Holding on to a patch of protein that mixes aromatic rings with charged side chains poses two chemical problems at once: the nonpolar surface has to be covered, and any polar group that loses its water needs a new partner. The site considered here, on a DUF1878 family protein from Peribacillus, presented such a mixture across its helices and a short loop. The binder was a nanobody (VHH), whose three variable loops are called CDR1, CDR2 and CDR3. All structures and binding outcomes described here were computed, and none was measured.

Target sequence: MNQEEKIKELEYELFLLKHAFFKLQASMAPNLKSRYYELLSHGFTEQEVSELDRFFMWVYGTKNYPTKEEMRKKMADIKNMEMEELHIASVKKILLAYQADGVFPVIDFILEDFQNVDVNTEK

Starting nanobody: QVQLVETGGGLVQPGGSLRLSCTASGFTVRLSNMYWVRQAPGKGLEWLSEIKRIEGETSYADSVKGRFTISRDNAKNTLYLQMNSLQPDDTAVYFCAKPNPALMSLDPSGFYWGQGTQVTVSS

Co-folded model of the target and the binder:
Amino acid sequence: MNQEEKIKELEYELFLLKHAFFKLQASMAPNLKSRYYELLSHGFTEQEVSELDRFFMWVYGTKNYPTKEEMRKKMADIKNMEMEELHIASVKKILLAYQADGVFPVIDFILEDFQNVDVNTEK
Amino acid sequence: QVQLVETGGGLVQPGGSLRLSCTASGFTVRLSNMYWVRQAPGKGLEWLSEIKRIEGETSYADSVKGRFTISRDNAKNTLYLQMNSLQPDDTAVYFCAKPNPALMSLDPSGFYWGQGTQVTVSS
Repeated sequence: MNQEEKIKELEYELFLLKHAFFKLQASMAPNLKSRYYELLSHGFTEQEVSELDRFFMWVYGTKNYPTKEEMRKKMADIKNMEMEELHIASVKKILLAYQADGVFPVIDFILEDFQNVDVNTEK
Repeated sequence: QVQLVETGGGLVQPGGSLRLSCTASGFTVRLSNMYWVRQAPGKGLEWLSEIKRIEGETSYADSVKGRFTISRDNAKNTLYLQMNSLQPDDTAVYFCAKPNPALMSLDPSGFYWGQGTQVTVSS
């Protein structure tokens, strides 16, 4: 089996694993708040996660907290998306998952501007 | 959309007083660090004062400490600079500024600026 064929096999196994995991999550843990679940669900790459984590560290060190619109724009830029492609409810869900993980204290302060954002309107 | 509009500049005699206002829209002033900055003719930017988000801790450049007072009215979403004991070398365009943390820069390019208001102190 050549390298290209092996990569395609691994990609298919990963697709099957993701499908099975999301079905299990929906069945047994529908209210799961997990950073890795949200990152996987939104297709974050390792580089994108590193950039996001670096941003959170920079914000905490400088105390210059983004508005909800600035946070949405930053996250869209990290993912190389247009801002309109990333719903604000999705941004809040990712932040809440980071908050539940507890590694970045800065998330509590960023979430102060998200009080009126309803996560149940996410598509 | 972040917008800052300075008002209250004008002509004043040495030893006089002025109060500048910065009306903000598109964000909540209490949730951001806010700054007053001036630019004298032919000179660079001079960062005069900061009011920190939330608790509102203030700081001042040595050149204005004791004469200028930064404050805010969170209900009006407005930042103020009270300027007392004005001297001819206080003549400048005065700006309010808000950081844009998404740009991860503390240079002037990493801020939102108002149009500025002219203060002229003439003997």

Residues were numbered sequentially along each chain, without an antibody numbering scheme. Every mutation was in the nanobody, and each variant was built on and compared with the working design, meaning the best sequence up to that point.

The first variant, p.Thr28Ser in CDR1, left predicted binding essentially unchanged. Neither threonine nor serine made a lasting contact with the target, so the lost methyl group probably had little to do. Elsewhere, nanobody Leu106 came to rest against target Thr62, without evident benefit. The starting sequence remained the working design.

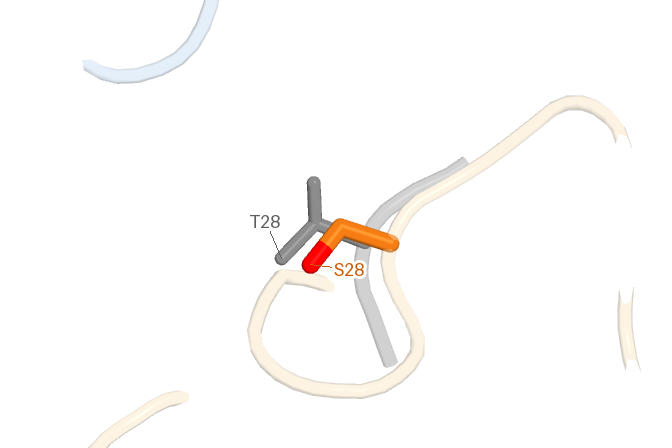
The site of p.Thr28Ser, with the old side chain in gray and the new in orange; target residues, blue in close-ups, are too distant to be drawn here. The close-ups each come from a single predicted structure, whose polar contacts are dashed; some don't hold up in repeat predictions, and the text doesn't count them.

With p.Tyr35Phe, also in CDR1, computed binding stayed about level. The tyrosine had only grazed target Asn64, and phenylalanine, the same ring without its hydroxyl, made no persistent contact. The hydroxyl therefore seemed to contribute little, and the mutation was not kept.

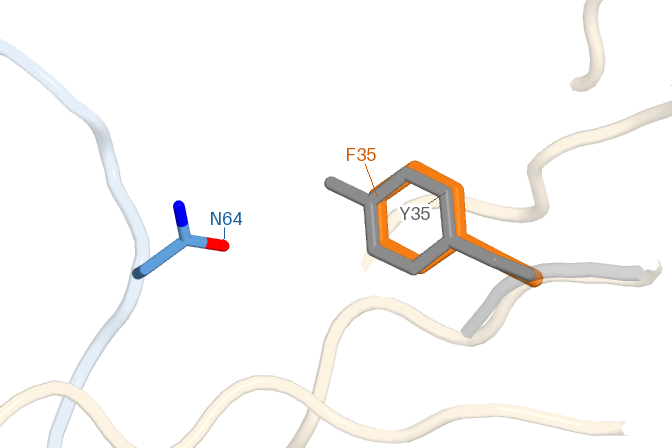
The p.Tyr35Phe mutation beside target Asn64.

In CDR2, p.Glu55Leu made no appreciable difference to predicted binding. Trading a negative charge for a hydrocarbon is chemically drastic, but neither side chain engaged the target steadily, which probably explained the indifference. The contact between nanobody Leu106 and target Thr62 appeared again, and the working design stayed as it was.

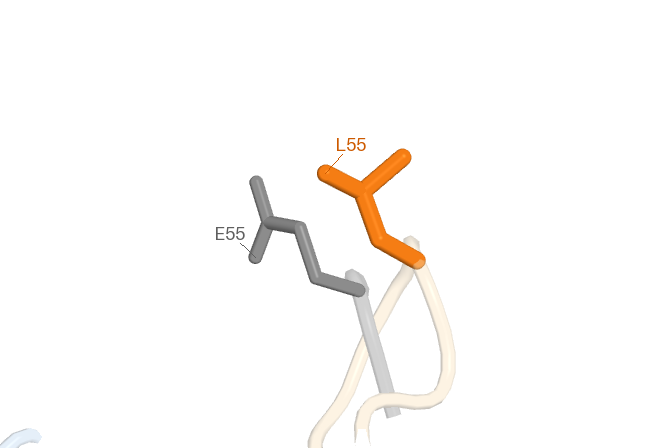
The p.Glu55Leu mutation, with no target residue near enough to show.

The CDR1 variant p.Leu31Glu was predicted to bind far more weakly and was set aside. The leucine had lain against target Asp113, close to target Glu112. A glutamate there would bring a third negative charge to an acidic patch, making repulsion a plausible cause. The variant could not be placed on the target with confidence, however, and in such cases an explanation can only be inferred from the old contacts.

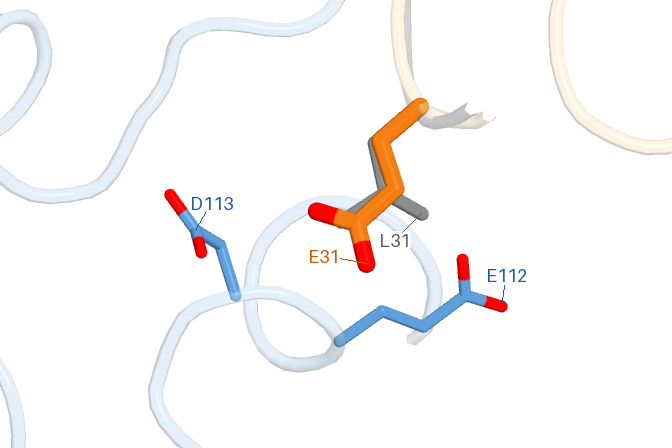
The p.Leu31Glu variant laid onto the working design's pose, near target Glu112 and Asp113.

In CDR3, p.Lys98His brought a large predicted loss. The lysine had formed a salt bridge, a close pairing of opposite charges, with target Glu70, whereas the variant gave no reliable complex. Histidine is shorter and mostly uncharged at neutral pH, so it probably lacked both the reach and the charge for that pairing. Lysine was retained.

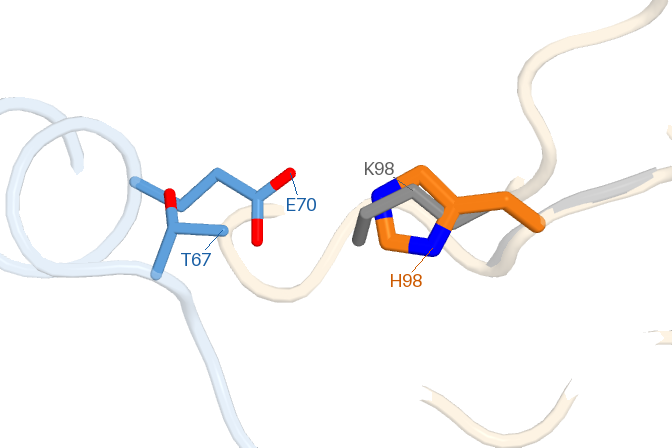
The p.Lys98His variant superimposed on the working design, with target Thr67 and Glu70.

Computed binding went down sharply with p.Pro101Phe, further along CDR3. The proline had nestled against Asn64, Tyr65 and Pro66 of the target's loop, and its replacement left the binding arrangement uncertain. Proline is compact and restricts its own backbone, so phenylalanine could have crowded the target, loosened the shape of CDR3, or both. The mutation was dropped.

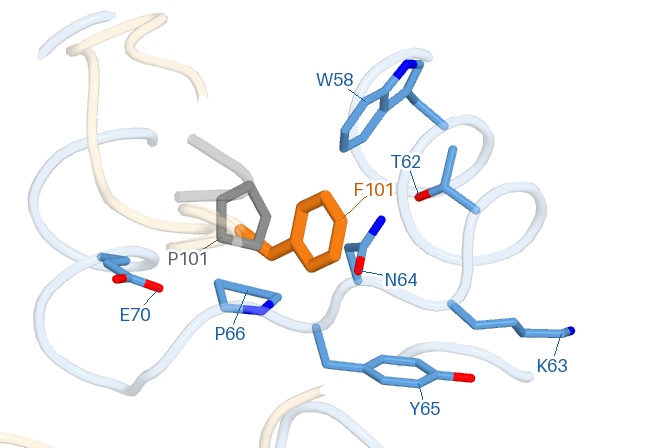
The p.Pro101Phe variant in the working design's pose, among target Trp58, Thr62, Lys63, Asn64, Tyr65, Pro66 and Glu70.

Together, the CDR3 mutations p.Pro101Met and p.Met104Val were expected to reduce affinity greatly, and neither was carried forward. The proline had touched the target's loop, while nanobody Met104 had leaned on the rings of target Phe55 and Trp58. No dependable complex emerged for the pair. Losing proline may again have been costly, and a short valine may not have reached the rings, but the two effects could not be separated.

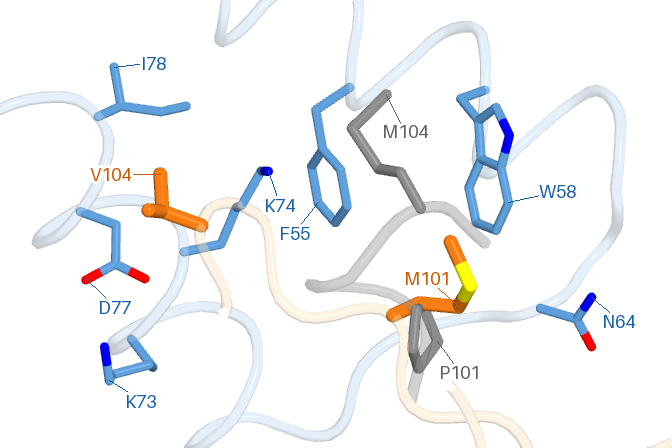
The p.Pro101Met and p.Met104Val mutations overlaid on the working design's pose, with target Phe55, Trp58, Asn64, Lys73, Lys74, Asp77 and Ile78.

Predicted binding was severely reduced by p.Ser105His in CDR3. The serine had only brushed target Trp58, and the variant had no clear placement, so the contacts did not explain a loss of this size. Perhaps the loop needed a small residue at this point. Serine stayed in the working design.

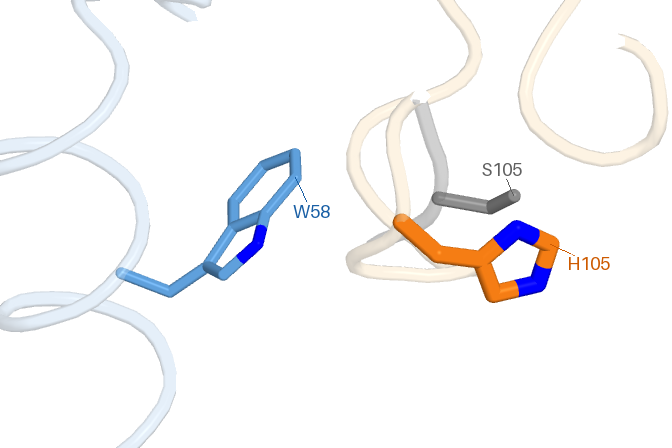
The p.Ser105His mutation next to target Trp58.

Back in CDR1, p.Asn33Tyr produced a large predicted loss and was not adopted. The asparagine had made a hydrogen bond to target Asn64, while the tyrosine variant found no convincing fit. Tyrosine can also form hydrogen bonds, but its hydroxyl sits at the far end of a bulky ring, which was probably too long for a partner so close.

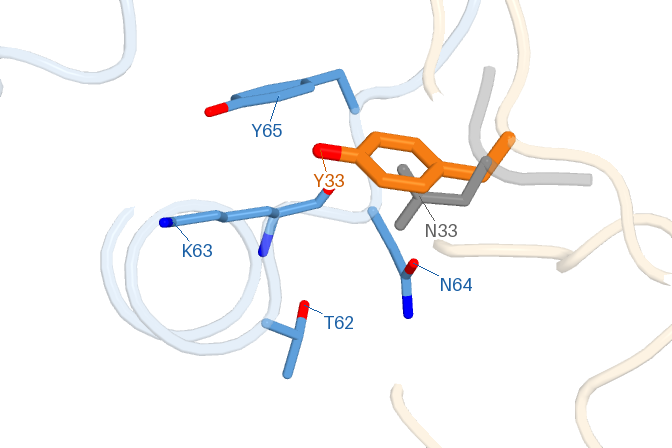
The p.Asn33Tyr mutation alongside target Thr62, Lys63, Asn64 and Tyr65.

A variant combining p.Arg53Lys in CDR2 with p.Tyr112Val in CDR3 was predicted to bind much more weakly. The arginine had rested on target Tyr65 and formed a salt bridge with target Glu112, and the nanobody's own Tyr112 had hydrogen-bonded to target Glu70. The new complex was too uncertain to read. Lysine keeps the charge but lacks arginine's flat guanidinium group, and valine's side chain cannot hydrogen-bond, so either change could have mattered. Both were discarded.

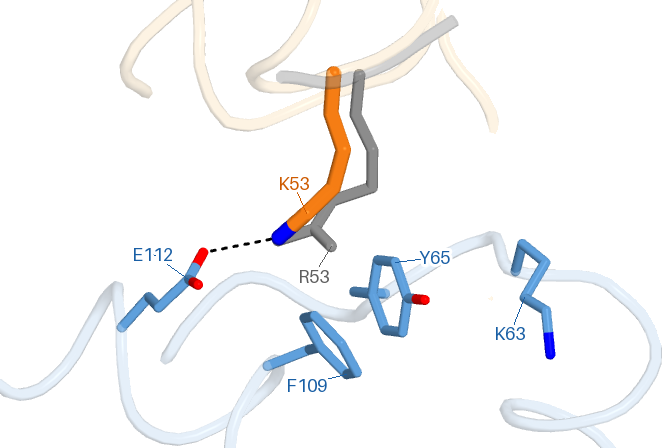
The p.Arg53Lys mutation with target Lys63, Tyr65, Phe109 and Glu112.

Computed binding went up with p.Ser32Phe in CDR1. The serine had made no steady contact, whereas the phenylalanine reached target Tyr65, Pro66, Thr67 and Asp113. Its broad ring apparently covered surface between the target's loop and a neighbouring helix that serine was too small to use. This variant became the working design.

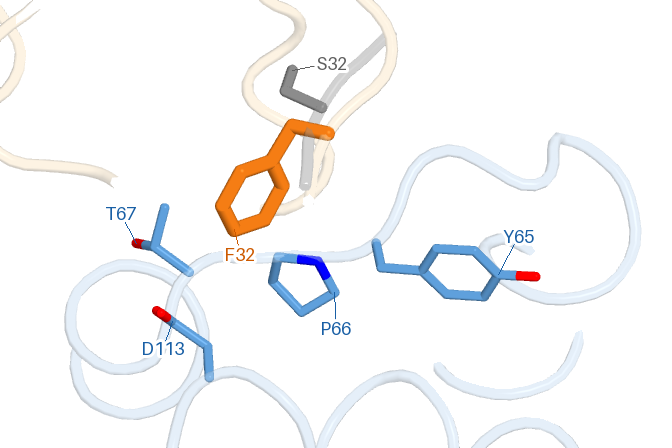
The p.Ser32Phe mutation with target Tyr65, Pro66, Thr67 and Asp113.

Adding p.Ala102Val in CDR3 gave a predicted gain. The alanine had lain against target Glu70 and Lys74, while valine lay against Glu70 and Lys73 and preserved a backbone hydrogen bond to Lys74. Charged side chains have hydrocarbon stems, which valine's extra methyl groups may have covered better. The surroundings also adjusted: nanobody Pro101 gained target Phe55 and Trp58 but left Tyr65, nanobody Asn33 lost its hydrogen bond to target Asn64, and nanobody Asn100 parted from target Glu70. The benefit may thus have reflected a wider resettling of the interface. Valine was carried forward along with Phe32.

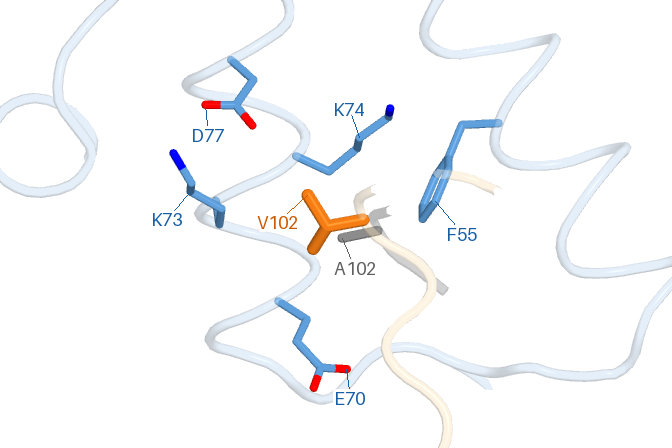
The p.Ala102Val mutation among target Phe55, Glu70, Lys73, Lys74 and Asp77.

The CDR3 mutation p.Pro99Ile was expected to reduce affinity steeply. The proline had sat against target Asn64, and with isoleucine the nanobody could not be positioned reliably. Since both side chains are nonpolar, the likelier difference lay in proline's compact shape or its restraint of the backbone. The working design kept its proline.

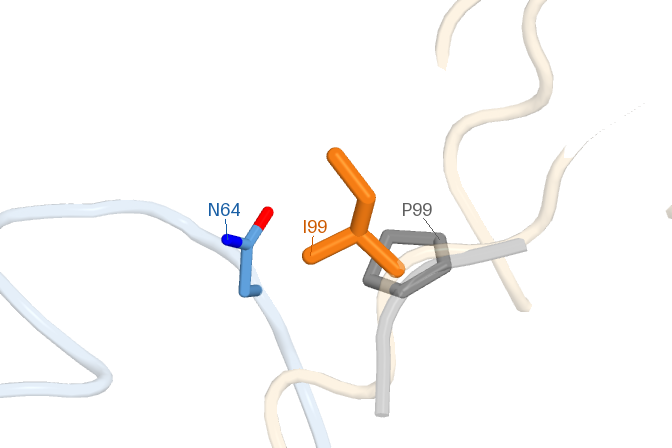
The p.Pro99Ile variant laid onto the working design's pose, beside target Asn64.

With p.Met34Leu in CDR1 and p.Tyr112His in CDR3, the nanobody was predicted to bind more tightly. Neither methionine nor leucine made a lasting target contact, and histidine maintained the hydrogen bond that tyrosine had made to target Glu70. Nanobody Pro101 also regained target Tyr65. Histidine may have suited its acidic partner, or leucine may have adjusted the nanobody's internal packing, but neither was tested alone. Both entered the working design.

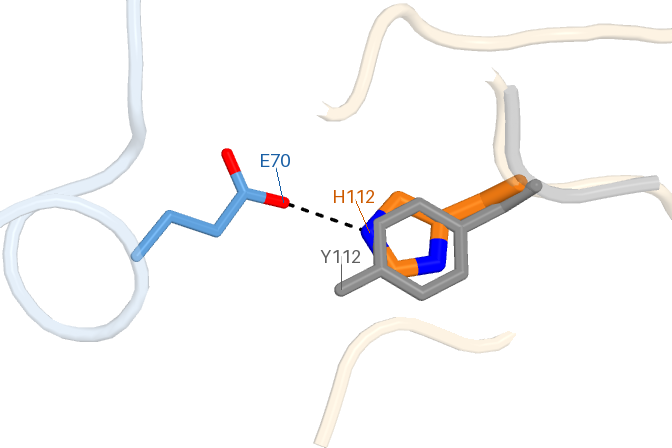
The p.Tyr112His mutation beside target Glu70.

Pairing p.Pro99Ile with p.Asp107Ser, both in CDR3, greatly reduced predicted binding. Isoleucine still touched target Asn64, and nanobody position 107 had no steady contact before or after. The nanobody shifted on the target, however: its Pro101 lost target Asn64 and Tyr65, and its Met104 lost target Lys74. This fitted the idea that Pro99 helped to position the rest of CDR3, especially as isoleucine alone had already fared badly, though a contribution from serine could not be excluded. Neither mutation was kept.

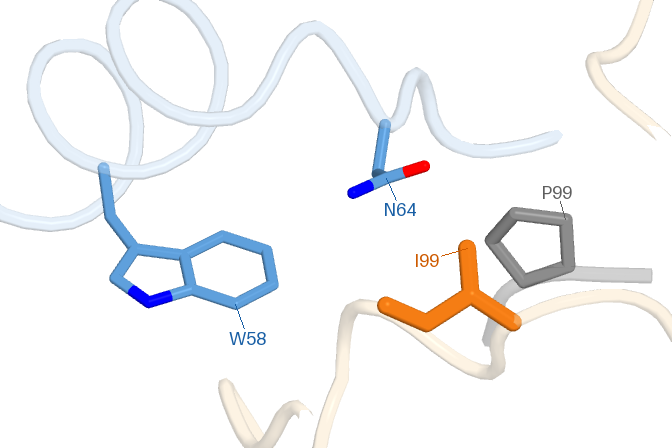
The p.Pro99Ile mutation with target Trp58 and Asn64.

Computed binding fell a long way with p.Lys98Phe and p.His112Arg in CDR3. Both original residues had engaged target Glu70, the lysine through a salt bridge and the histidine through a hydrogen bond, and the variant yielded no trustworthy complex. Phenylalanine cannot form a salt bridge, and arginine, though positive, may have been too long or poorly placed to compensate. The loss could not be assigned to either alone, and the working design stood.

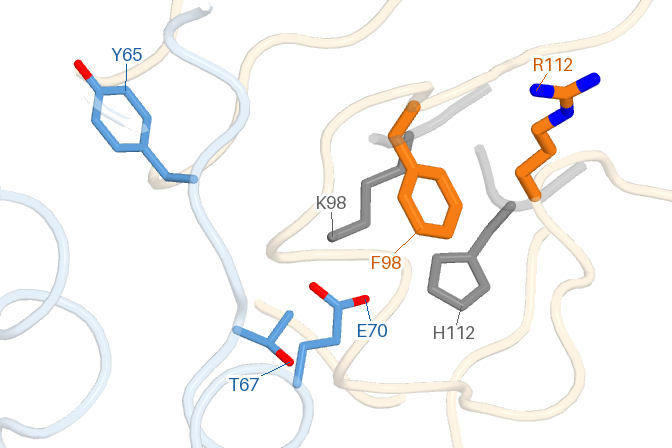
The p.Lys98Phe and p.His112Arg mutations overlaid on the working design's pose, with target Tyr65, Thr67 and Glu70.

The best design overall carried p.Ser32Phe, p.Met34Leu, p.Ala102Val and p.Tyr112His. It was predicted to bind far more tightly than the starting nanobody, and its interface was modelled with confidence.

Final nanobody: QVQLVETGGGLVQPGGSLRLSCTASGFTVRLFNLYWVRQAPGKGLEWLSEIKRIEGETSYADSVKGRFTISRDNAKNTLYLQMNSLQPDDTAVYFCAKPNPVLMSLDPSGFHWGQGTQVTVSS

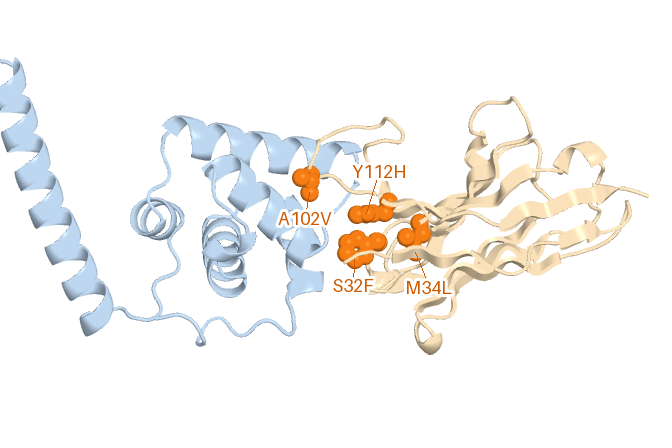
The whole final complex, with the target in pale blue, the nanobody in pale orange and the side chains that differ from the start as orange spheres.

Taken together, the predictions favored a binder that fitted closely over the target's loop and aromatic rings. An aromatic side chain at nanobody position 32 covered target Tyr65, Pro66 and Thr67, while a small polar residue, nanobody Asn33, ended up hydrogen-bonded to the backbone of target Lys63. In CDR3, they favored prolines at 99 and 101 against the target's loop and valine over alanine at 102, with the nonpolar Met104 and Leu106 lying on target Trp58.

Around this packing, the favored design matched the target's acidic groups. Nanobody Lys98 and His112 offered a positive charge and a hydrogen bond to target Glu70, nanobody Arg53 paired with target Glu112 while resting on target Tyr65 and Phe109, and the nanobody's uncharged Leu31 lay against target Glu112 and Asp113. The changes tried at nanobody positions 28, 35 and 55 mattered little. The predictions argued against a negative charge at 31, bulky rings at 33 or 105, giving up the lysine at 98, and replacing the proline at either 99 or 101.